Biochemist: A tyrosine sits on one of the target's helices, amid a patch of hydrophobic side chains, and a nanobody is modelled against it. The target is an ArnR1-like winged helix-turn-helix domain-containing protein from Eubacteriales.

Target sequence: MSPKQEDIFLHLYAKFKPIDKFFAVKILEDLIIKGELYIEEIYLIFSNRKKAKIRKIIDELYKNHLIQETDKNNKKIYKITNSGEQLIMESYKNHPFF

Starting nanobody: QVQLVESGGGLVQAGGSLRLSCAASGLDDRSYALGWFRQAPGKEREFVAAILYTGFATYADSVKGRFTISRDNSKNTQYLQMNSLKPEDTAVYYCAAGRLGALVTGENAAYWGQGTQVTVSS

Predicted structure:
Amino acid sequence: MSPKQEDIFLHLYAKFKPIDKFFAVKILEDLIIKGELYIEEIYLIFSNRKKAKIRKIIDELYKNHLIQETDKNNKKIYKITNSGEQLIMESYKNHPFF
Amino acid sequence: QVQLVESGGGLVQAGGSLRLSCAASGLDDRSYALGWFRQAPGKEREFVAAILYTGFATYADSVKGRFTISRDNSKNTQYLQMNSLKPEDTAVYYCAAGRLGALVTGENAAYWGQGTQVTVSS
């Protein structure tokens, strides 16, 4: 993880370790790209590895209002919130690659 | 290959309006944030506006309420509607695309158009 990736979450995710911020950003970006994802699809982003860690990260994202959880087809489905989109876009706004 | 082509720049009186367009090719539009930056003579390039595939948009404070960014995902084209133009908006405006995922991988994923001149006379 580059220093720029770590800076994305520094002020919003003081609780996340640097590596956990990587997973959190990847989940948020995939929700932007794909619209909504079931929990199984989120696990597949990481090839079904580290599920306990990914579960905790999803819970923290939900607790901080960066994702929302709804029911669809009797399963939990996740979608990024406006706050989550704002987080990602603030990173782009100030990103030295952009 | 990704190409961005701007159009719509020109000369306009203060208080007037312009609409910039940027046609993008060679990219998967779901994976890109699209945006505009501008550069006035002797100044650094500055952020103006950006928009996600979802329609979520953000703006520089200096243009909020006056500028509106939009995208037509079916045409892979973004637009910048500029209203209530001021002489300080005079700049070369650059269309930009930033690939989502680059923040995670650290790859350089920004693409730039050639720029279009906007001149606002008093």
């Amino acid at each position: 993880m580059s220093p720029k990736q770590e800076d994305i979450f520094l002020h919003l995710y003081a609780k996340f370790k640097p590596i956990d911020k990587f997973f959190a950003v990847k989940i948020l970006e995939d929700l932007i790209i794909k619209g909504e994802l079931y929990i199984e699809e989120i696990y597949l982003i990481f090839s079904n590895r580290k599920k306990a860690k990914i579960r905790k990260i999803i819970d923290e994202l939900y607790k901080n209002h960066l994702i929302q959880e709804t029911d669809k087809n009797n399963k939990k489905i996740y979608k990024i919130t406006n706050s989550g989109e704002q987080l990602i876009m603030e990173s782009y706004k100030n990103h030295p690659f952009f | 290959q990704v190409q961005l082509v701007e159009s719509g720049g020109g000369l306009v009186q203060a208080g007037g309006s312009l609409r910039l367009s940027c046609a993008a090719s060679g990219l998967d539009d779901r994976s890109y944030a699209l945006g505009w930056f501008r550069q006035a003579p002797g100044k650094e390039r500055e952020f103006v506006a950006a928009i996600l595939y979802t329609g979520f948009a953000t703006y520089a404070d200096s243009v909020k309420g006056r500028f509106t960014i939009s995208r037509d995902n079916s045409k892979n084209t973004q637009y910048l509607q500029m209203n209530s133009l001021k002489p300080e908006d005079t700049a070369v405006y650059y269309c930009a695309a930033g690939r989502l995922g680059a923040l995670v991988t650290g790859e350089n994923a920004a693409y730039w158009g050639q720029g279009t001149q906007v001149t606002v006379s008093s």

Structural biologist: That tyrosine is Y92, numbering each chain sequentially, without an antibody scheme. All structures and binding effects here are computed, and none is measured. Each round compares one nanobody substitution with the parent sequence, the best design so far.

Biochemist: Would A110P, in CDR3, be considered affinity-maturing?

Structural biologist: No, predicted affinity stays flat. Proline rests on the target's F97 and F98 just as alanine does, so its ring seems to add little. The parent sequence stands.

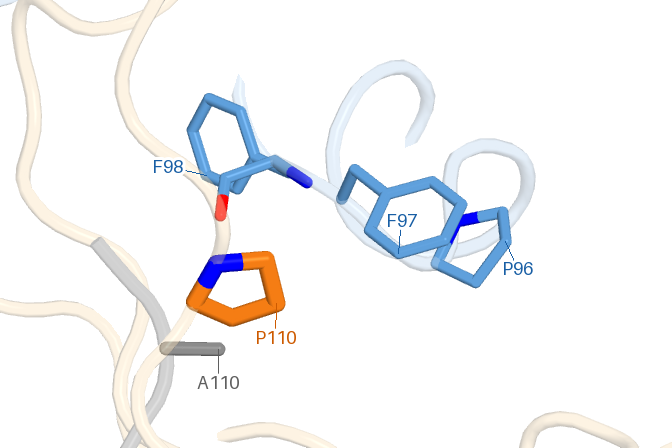
A110P beside target F97 and F98, with the old side chain gray, the new one orange and target residues blue. In every panel, a dashed line is a polar contact in that particular model; the text goes by what most predictions agree on, which may be fewer bonds.

Biochemist: Up, down or flat: how does G98V in CDR3 affect binding?

Structural biologist: Up, in the prediction. Glycine hardly reaches the target's Y92 and F98, whereas valine packs against both. The binder's A102 also gains a backbone hydrogen bond to Y92 and contact with target Y92 and F97. Valine probably fills a hydrophobic gap and settles the loop. G98V joins the parent sequence.

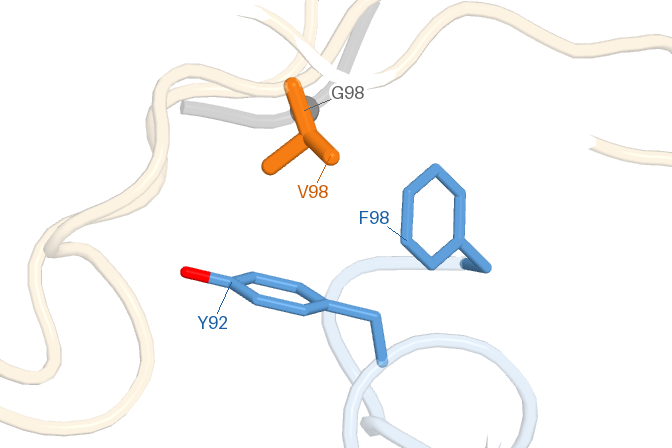
G98V with target Y92 and F98.

Biochemist: Tell me if R30N, in CDR1, compromises binding.

Structural biologist: Yes, predicted binding is compromised. Both residues lie against the target's I33 and hydrogen-bond to its backbone, so the contacts don't explain the loss. Arginine stays.

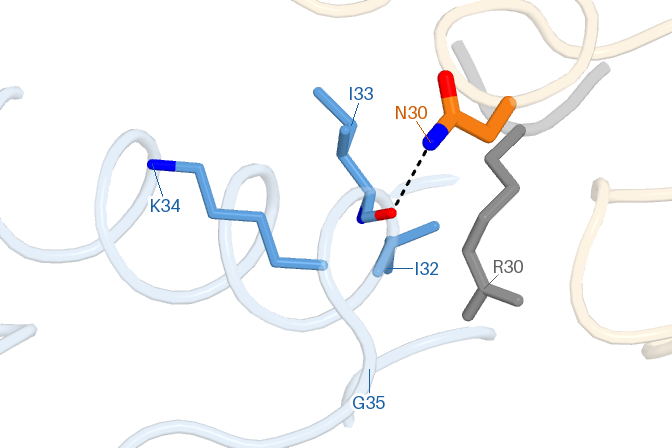
R30N with target I33 and its neighbours.

Biochemist: Does L103R in CDR3 mature affinity?

Structural biologist: No, it erodes predicted affinity. Leucine nestles among the target's F9, V25, S91, Y92 and H95, with a backbone hydrogen bond to Y92. Arginine hydrogen-bonds to S91 but keeps only the Y92 packing, and the binder's A102 loses its contacts. A charged group likely suits this largely nonpolar pocket poorly.

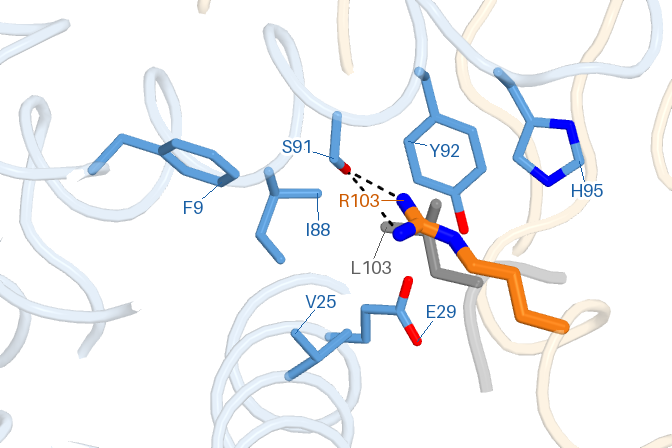
L103R with target F9, V25, S91, Y92 and H95.

Biochemist: Which way does S31Y, in CDR1, move binding?

Structural biologist: The prediction is flat. Tyrosine leans on the target's I33, which serine only grazes, but the binder's R30 lets go of I33 and its L103 loses the hydrogen bond to Y92. Gain and loss may cancel, and serine is retained.

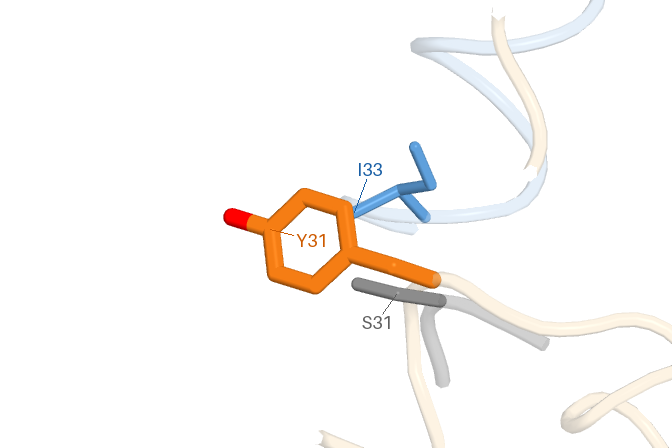
S31Y with target I33.

Biochemist: Does A50L in CDR2 compromise binding?

Structural biologist: No, modelled binding is intact, though no better. Leucine extends to the target's M89, which alanine scarcely meets, while the binder's N108 slips off target F97. The extra hydrophobic contact is not enough to change the parent sequence.

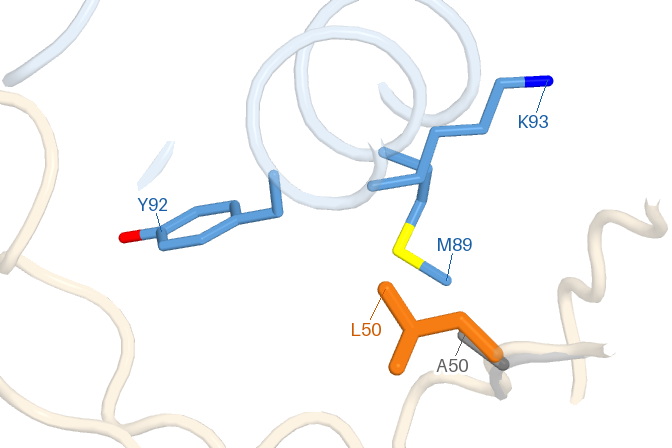
A50L with target M89, Y92 and K93.

Biochemist: Is G101T, in CDR3, an affinity-maturing change?

Structural biologist: No, computed affinity falls. Glycine's backbone hydrogen-bonds to the target's E29 and Y92, and threonine keeps only the Y92 bond. The binder's R99 and L100 gain backbone bonds to Y92, but its A102 stops packing there. A branched side chain may distort a turn that glycine makes easily.

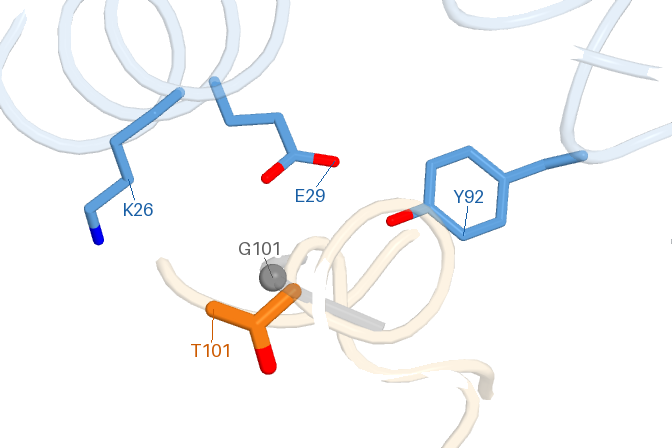
G101T with target K26, E29 and Y92.

Biochemist: Up, down or flat for its neighbour, L100M?

Structural biologist: Down, by prediction. Methionine covers the same target residues as leucine: I32, I33 and Y92. However, the binder's A102 loses its packing on Y92, and its L103 the hydrogen bond. Leucine's branched shape may brace the loop better than a flexible chain.

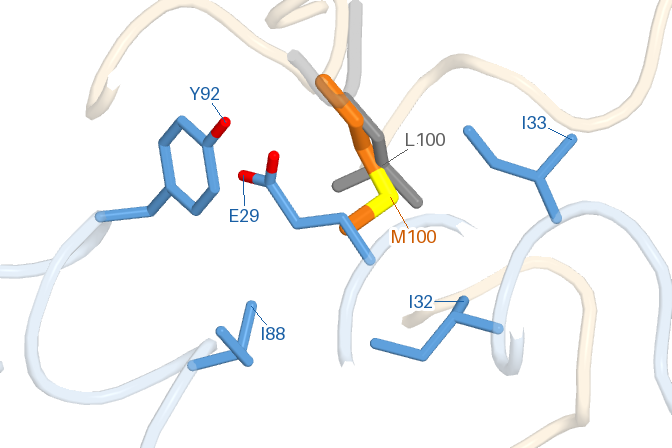
L100M with target I32, I33 and Y92.

Biochemist: Tell me whether V104D in CDR3 hurts binding.

Structural biologist: Yes, it is expected to. Valine sits on the target's V25 and K26; aspartate leaves them for F22. The binder's A102 also disengages from Y92, and its R30 loses the hydrogen bond to I33. A carboxylate is plausibly unwelcome on this nonpolar surface near target E29, even with a lysine close by.

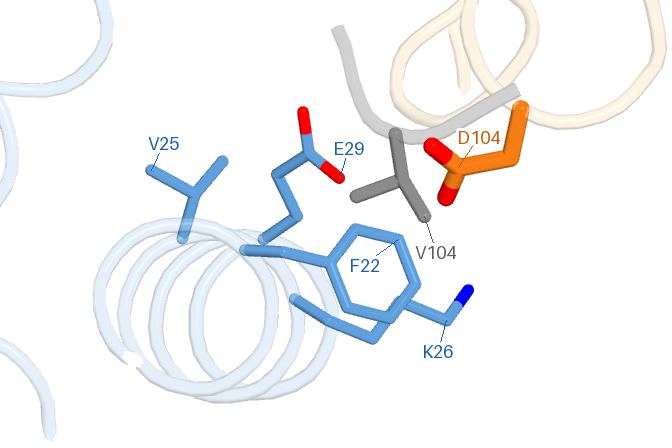
V104D with target F22, V25, K26 and E29.

Biochemist: Would E107K, also in CDR3, mature affinity?

Structural biologist: No, predicted affinity holds level. Either side chain only brushes the target's F97, so reversing the charge probably matters little here. The parent sequence still carries G98V alone.

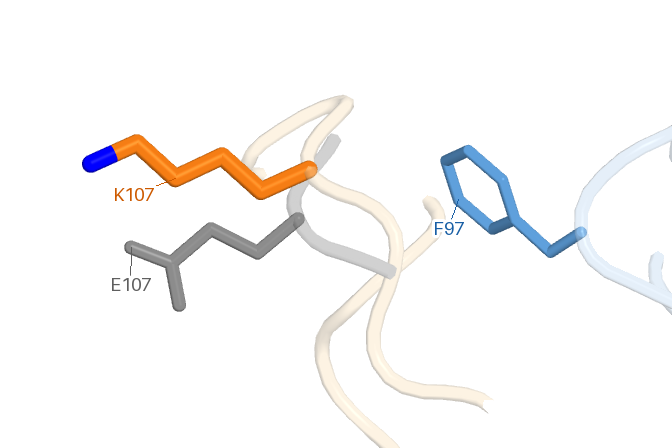
E107K with target F97.

Biochemist: And Y53W in CDR2: up, down or flat?

Structural biologist: Up, as modelled. Tyrosine has no stable contact with the target, while tryptophan lies against its I32 and hydrogen-bonds to that residue's backbone. The binder's A33 also meets target M89. The indole, a broad nonpolar face with an NH donor, seems to suit a site offering both a hydrophobic side chain and free backbone. Y53W is carried forward.

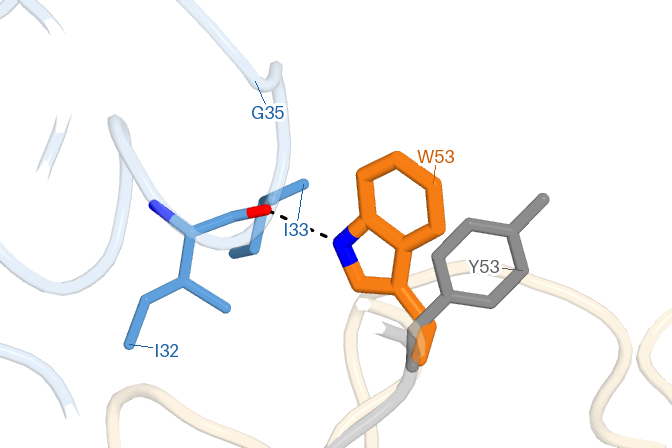
Y53W with target I32, I33 and G35.

Biochemist: Does L103F compromise binding?

Structural biologist: Yes, the prediction is weaker binding. Phenylalanine touches the target's F9 and Y92, but gives up leucine's packing on V25 and S91 and its backbone hydrogen bonds to Q5 and Y92. The binder's A102 and V104 lose packing too. Hydrophobicity alone is apparently insufficient, and the ring may be too bulky.

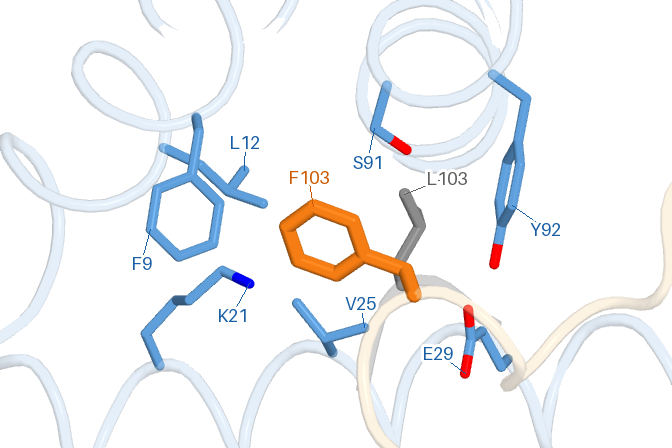
L103F with target F9, V25, S91 and Y92.

Biochemist: Would R30W count as affinity-maturing?

Structural biologist: No, it erodes predicted affinity severely. Arginine rests on the target's I33, whereas tryptophan finds no lasting contact, and the binder's L103 loses its hydrogen bond to Y92. Taken with R30N, this suggests that arginine's long, flexible, charged side chain suits this edge.

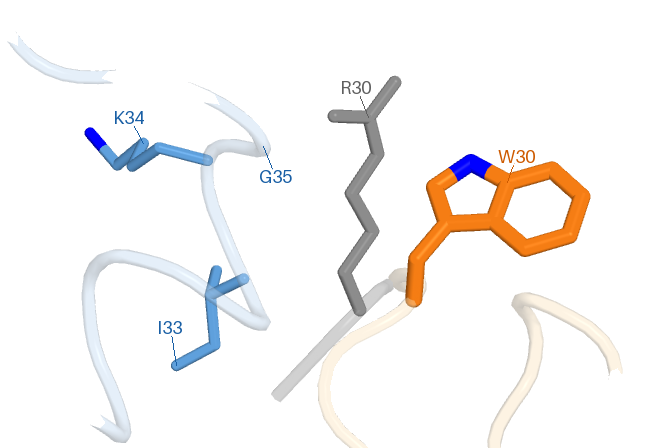
R30W with target I33, K34 and G35.

Biochemist: What direction does I51W, in CDR2, take binding?

Structural biologist: Sharply down, in the prediction. Isoleucine has only glancing contact with the target's M89, and the variant cannot be placed reliably on the target. This position usually points into a nanobody's core, so tryptophan may disrupt the support for CDR2.

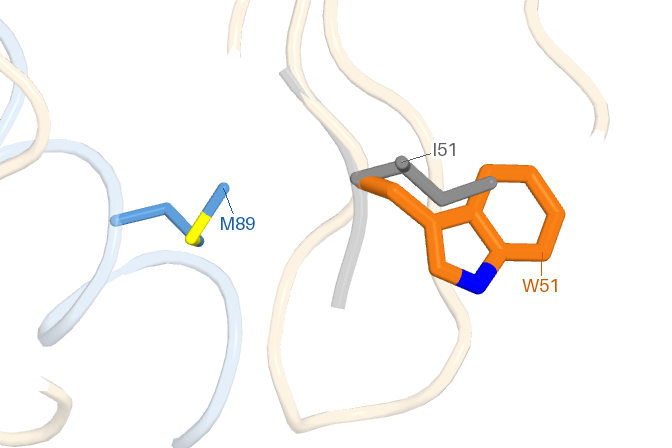
I51W, laid onto the earlier design's pose, with target M89.

Biochemist: Tell me if S31P compromises binding.

Structural biologist: Yes, predicted binding suffers badly. Proline makes fuller contact with the target's I33 than serine does, but the binder's R30 comes off I33, its W53 loses the hydrogen bond to I32, and its F56 leaves N82. Since tyrosine is tolerated here, proline's backbone constraint is the likelier problem than its size.

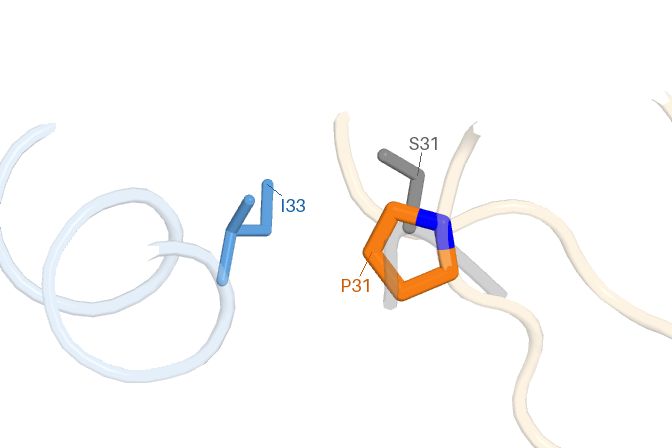
S31P with target I33.

Biochemist: Is L100G affinity-maturing?

Structural biologist: No, computed affinity drops steeply. Leucine bridges the target's I32, I33 and Y92, and with glycine no dependable binding arrangement emerges. Removing the side chain presumably takes away a hydrophobic anchor and loosens CDR3.

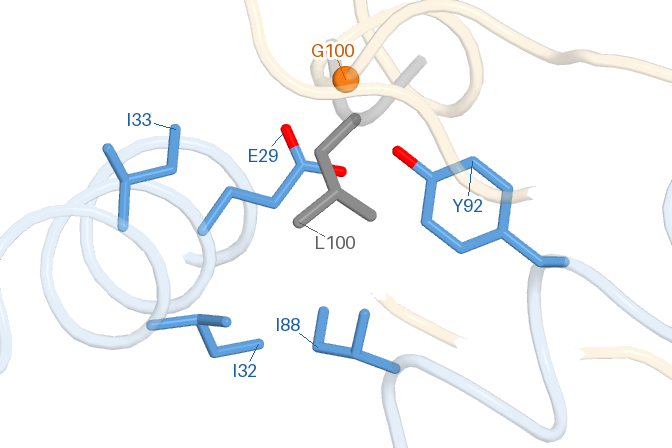
L100G with target I32, I33 and Y92.

Biochemist: Up, down or flat for L103I?

Structural biologist: Down, the prediction says. Isoleucine contacts the target's S91, Y92 and H95, but misses V25 and lacks leucine's backbone bonds to Q5 and Y92. The binder's A102, V104 and N108 also lose packing. The two residues are isomers, so the branch position appears to matter.

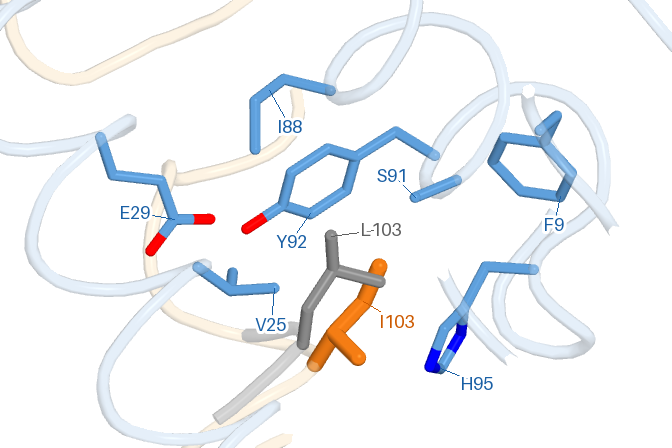
L103I with target V25, S91, Y92 and H95.

Biochemist: Does F56A, in CDR2, compromise binding?

Structural biologist: It doesn't; it strengthens predicted binding. Phenylalanine spreads over the target's N82, E85, Q86 and M89, while alanine touches only E85, and the binder's A33 leaves M89. In exchange, the binder's A57 backbone and T58 both hydrogen-bond to target Q86. The ring may have been keeping that strand from its polar partner. F56A enters the parent sequence.

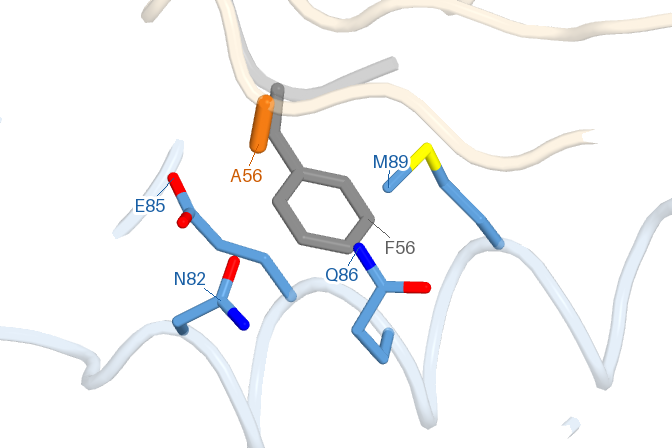
F56A with target N82, E85, Q86 and M89.

Biochemist: Would L103A mature affinity?

Structural biologist: No, predicted affinity is greatly eroded. Alanine just skims the target's H95, forfeiting leucine's packing on V25, S91 and Y92 and its backbone bond to Y92. The binder's V104 picks up target F22, but its A102 separates from Y92 and its T58 loses the bond to Q86. A methyl group probably leaves the pocket underfilled, so leucine stays.

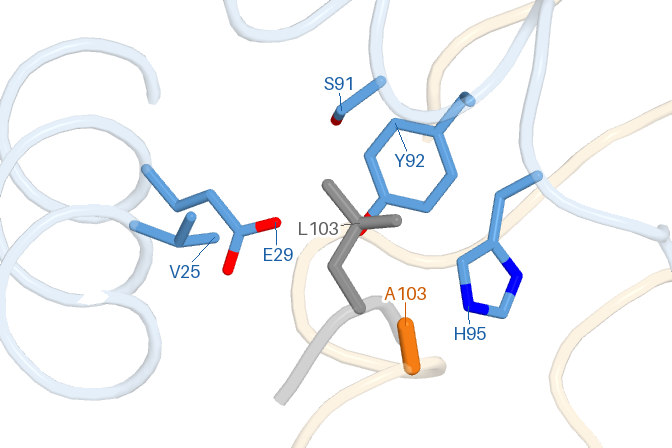
L103A with target V25, S91, Y92 and H95.

Biochemist: Which design comes out best overall?

Structural biologist: Y53W/F56A/G98V, which is predicted to bind far better than the starting nanobody, with a confidently modelled interface.

Final sequence: QVQLVESGGGLVQAGGSLRLSCAASGLDDRSYALGWFRQAPGKEREFVAAILWTGAATYADSVKGRFTISRDNSKNTQYLQMNSLKPEDTAVYYCAAVRLGALVTGENAAYWGQGTQVTVSS

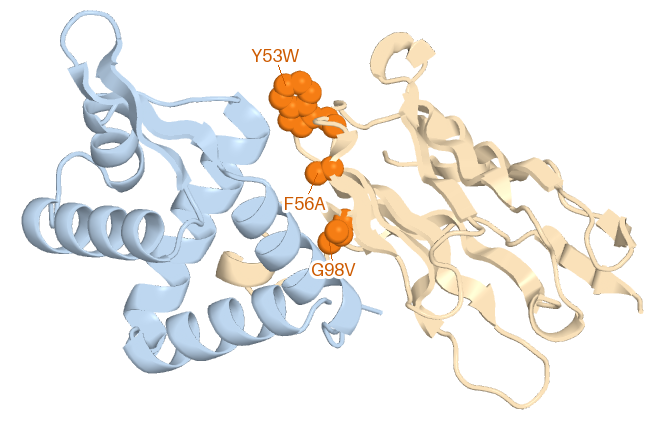
The final complex, with the target pale blue, the binder pale orange and the side chains that differ from the start as orange spheres.

Biochemist: So what does this target want from a binder?

Structural biologist: The predictions favor a CDR3 wrapped around the target's Y92, with backbone hydrogen bonds from G101, A102 and L103. On the binder, they favor valine at 98 against target Y92 and F98, leucine at 100 against I32 and I33, glycine at 101, leucine at 103 in the pocket by V25, and nonpolar valine at 104. Framework F37, F47 and W112 also contact the target, though none is varied.

Outside CDR3, they favor arginine at 30 on target I33, tryptophan at 53 on I32, and a small residue at 56, which appears to let the neighbouring backbone and T58 reach target Q86. The substitutions tried at 50, 107 and 110 make little difference. The predictions argue against charge at 103 or 104, resizing or reshaping either CDR3 leucine, threonine at 101, proline at 31, and tryptophan at 30 or 51.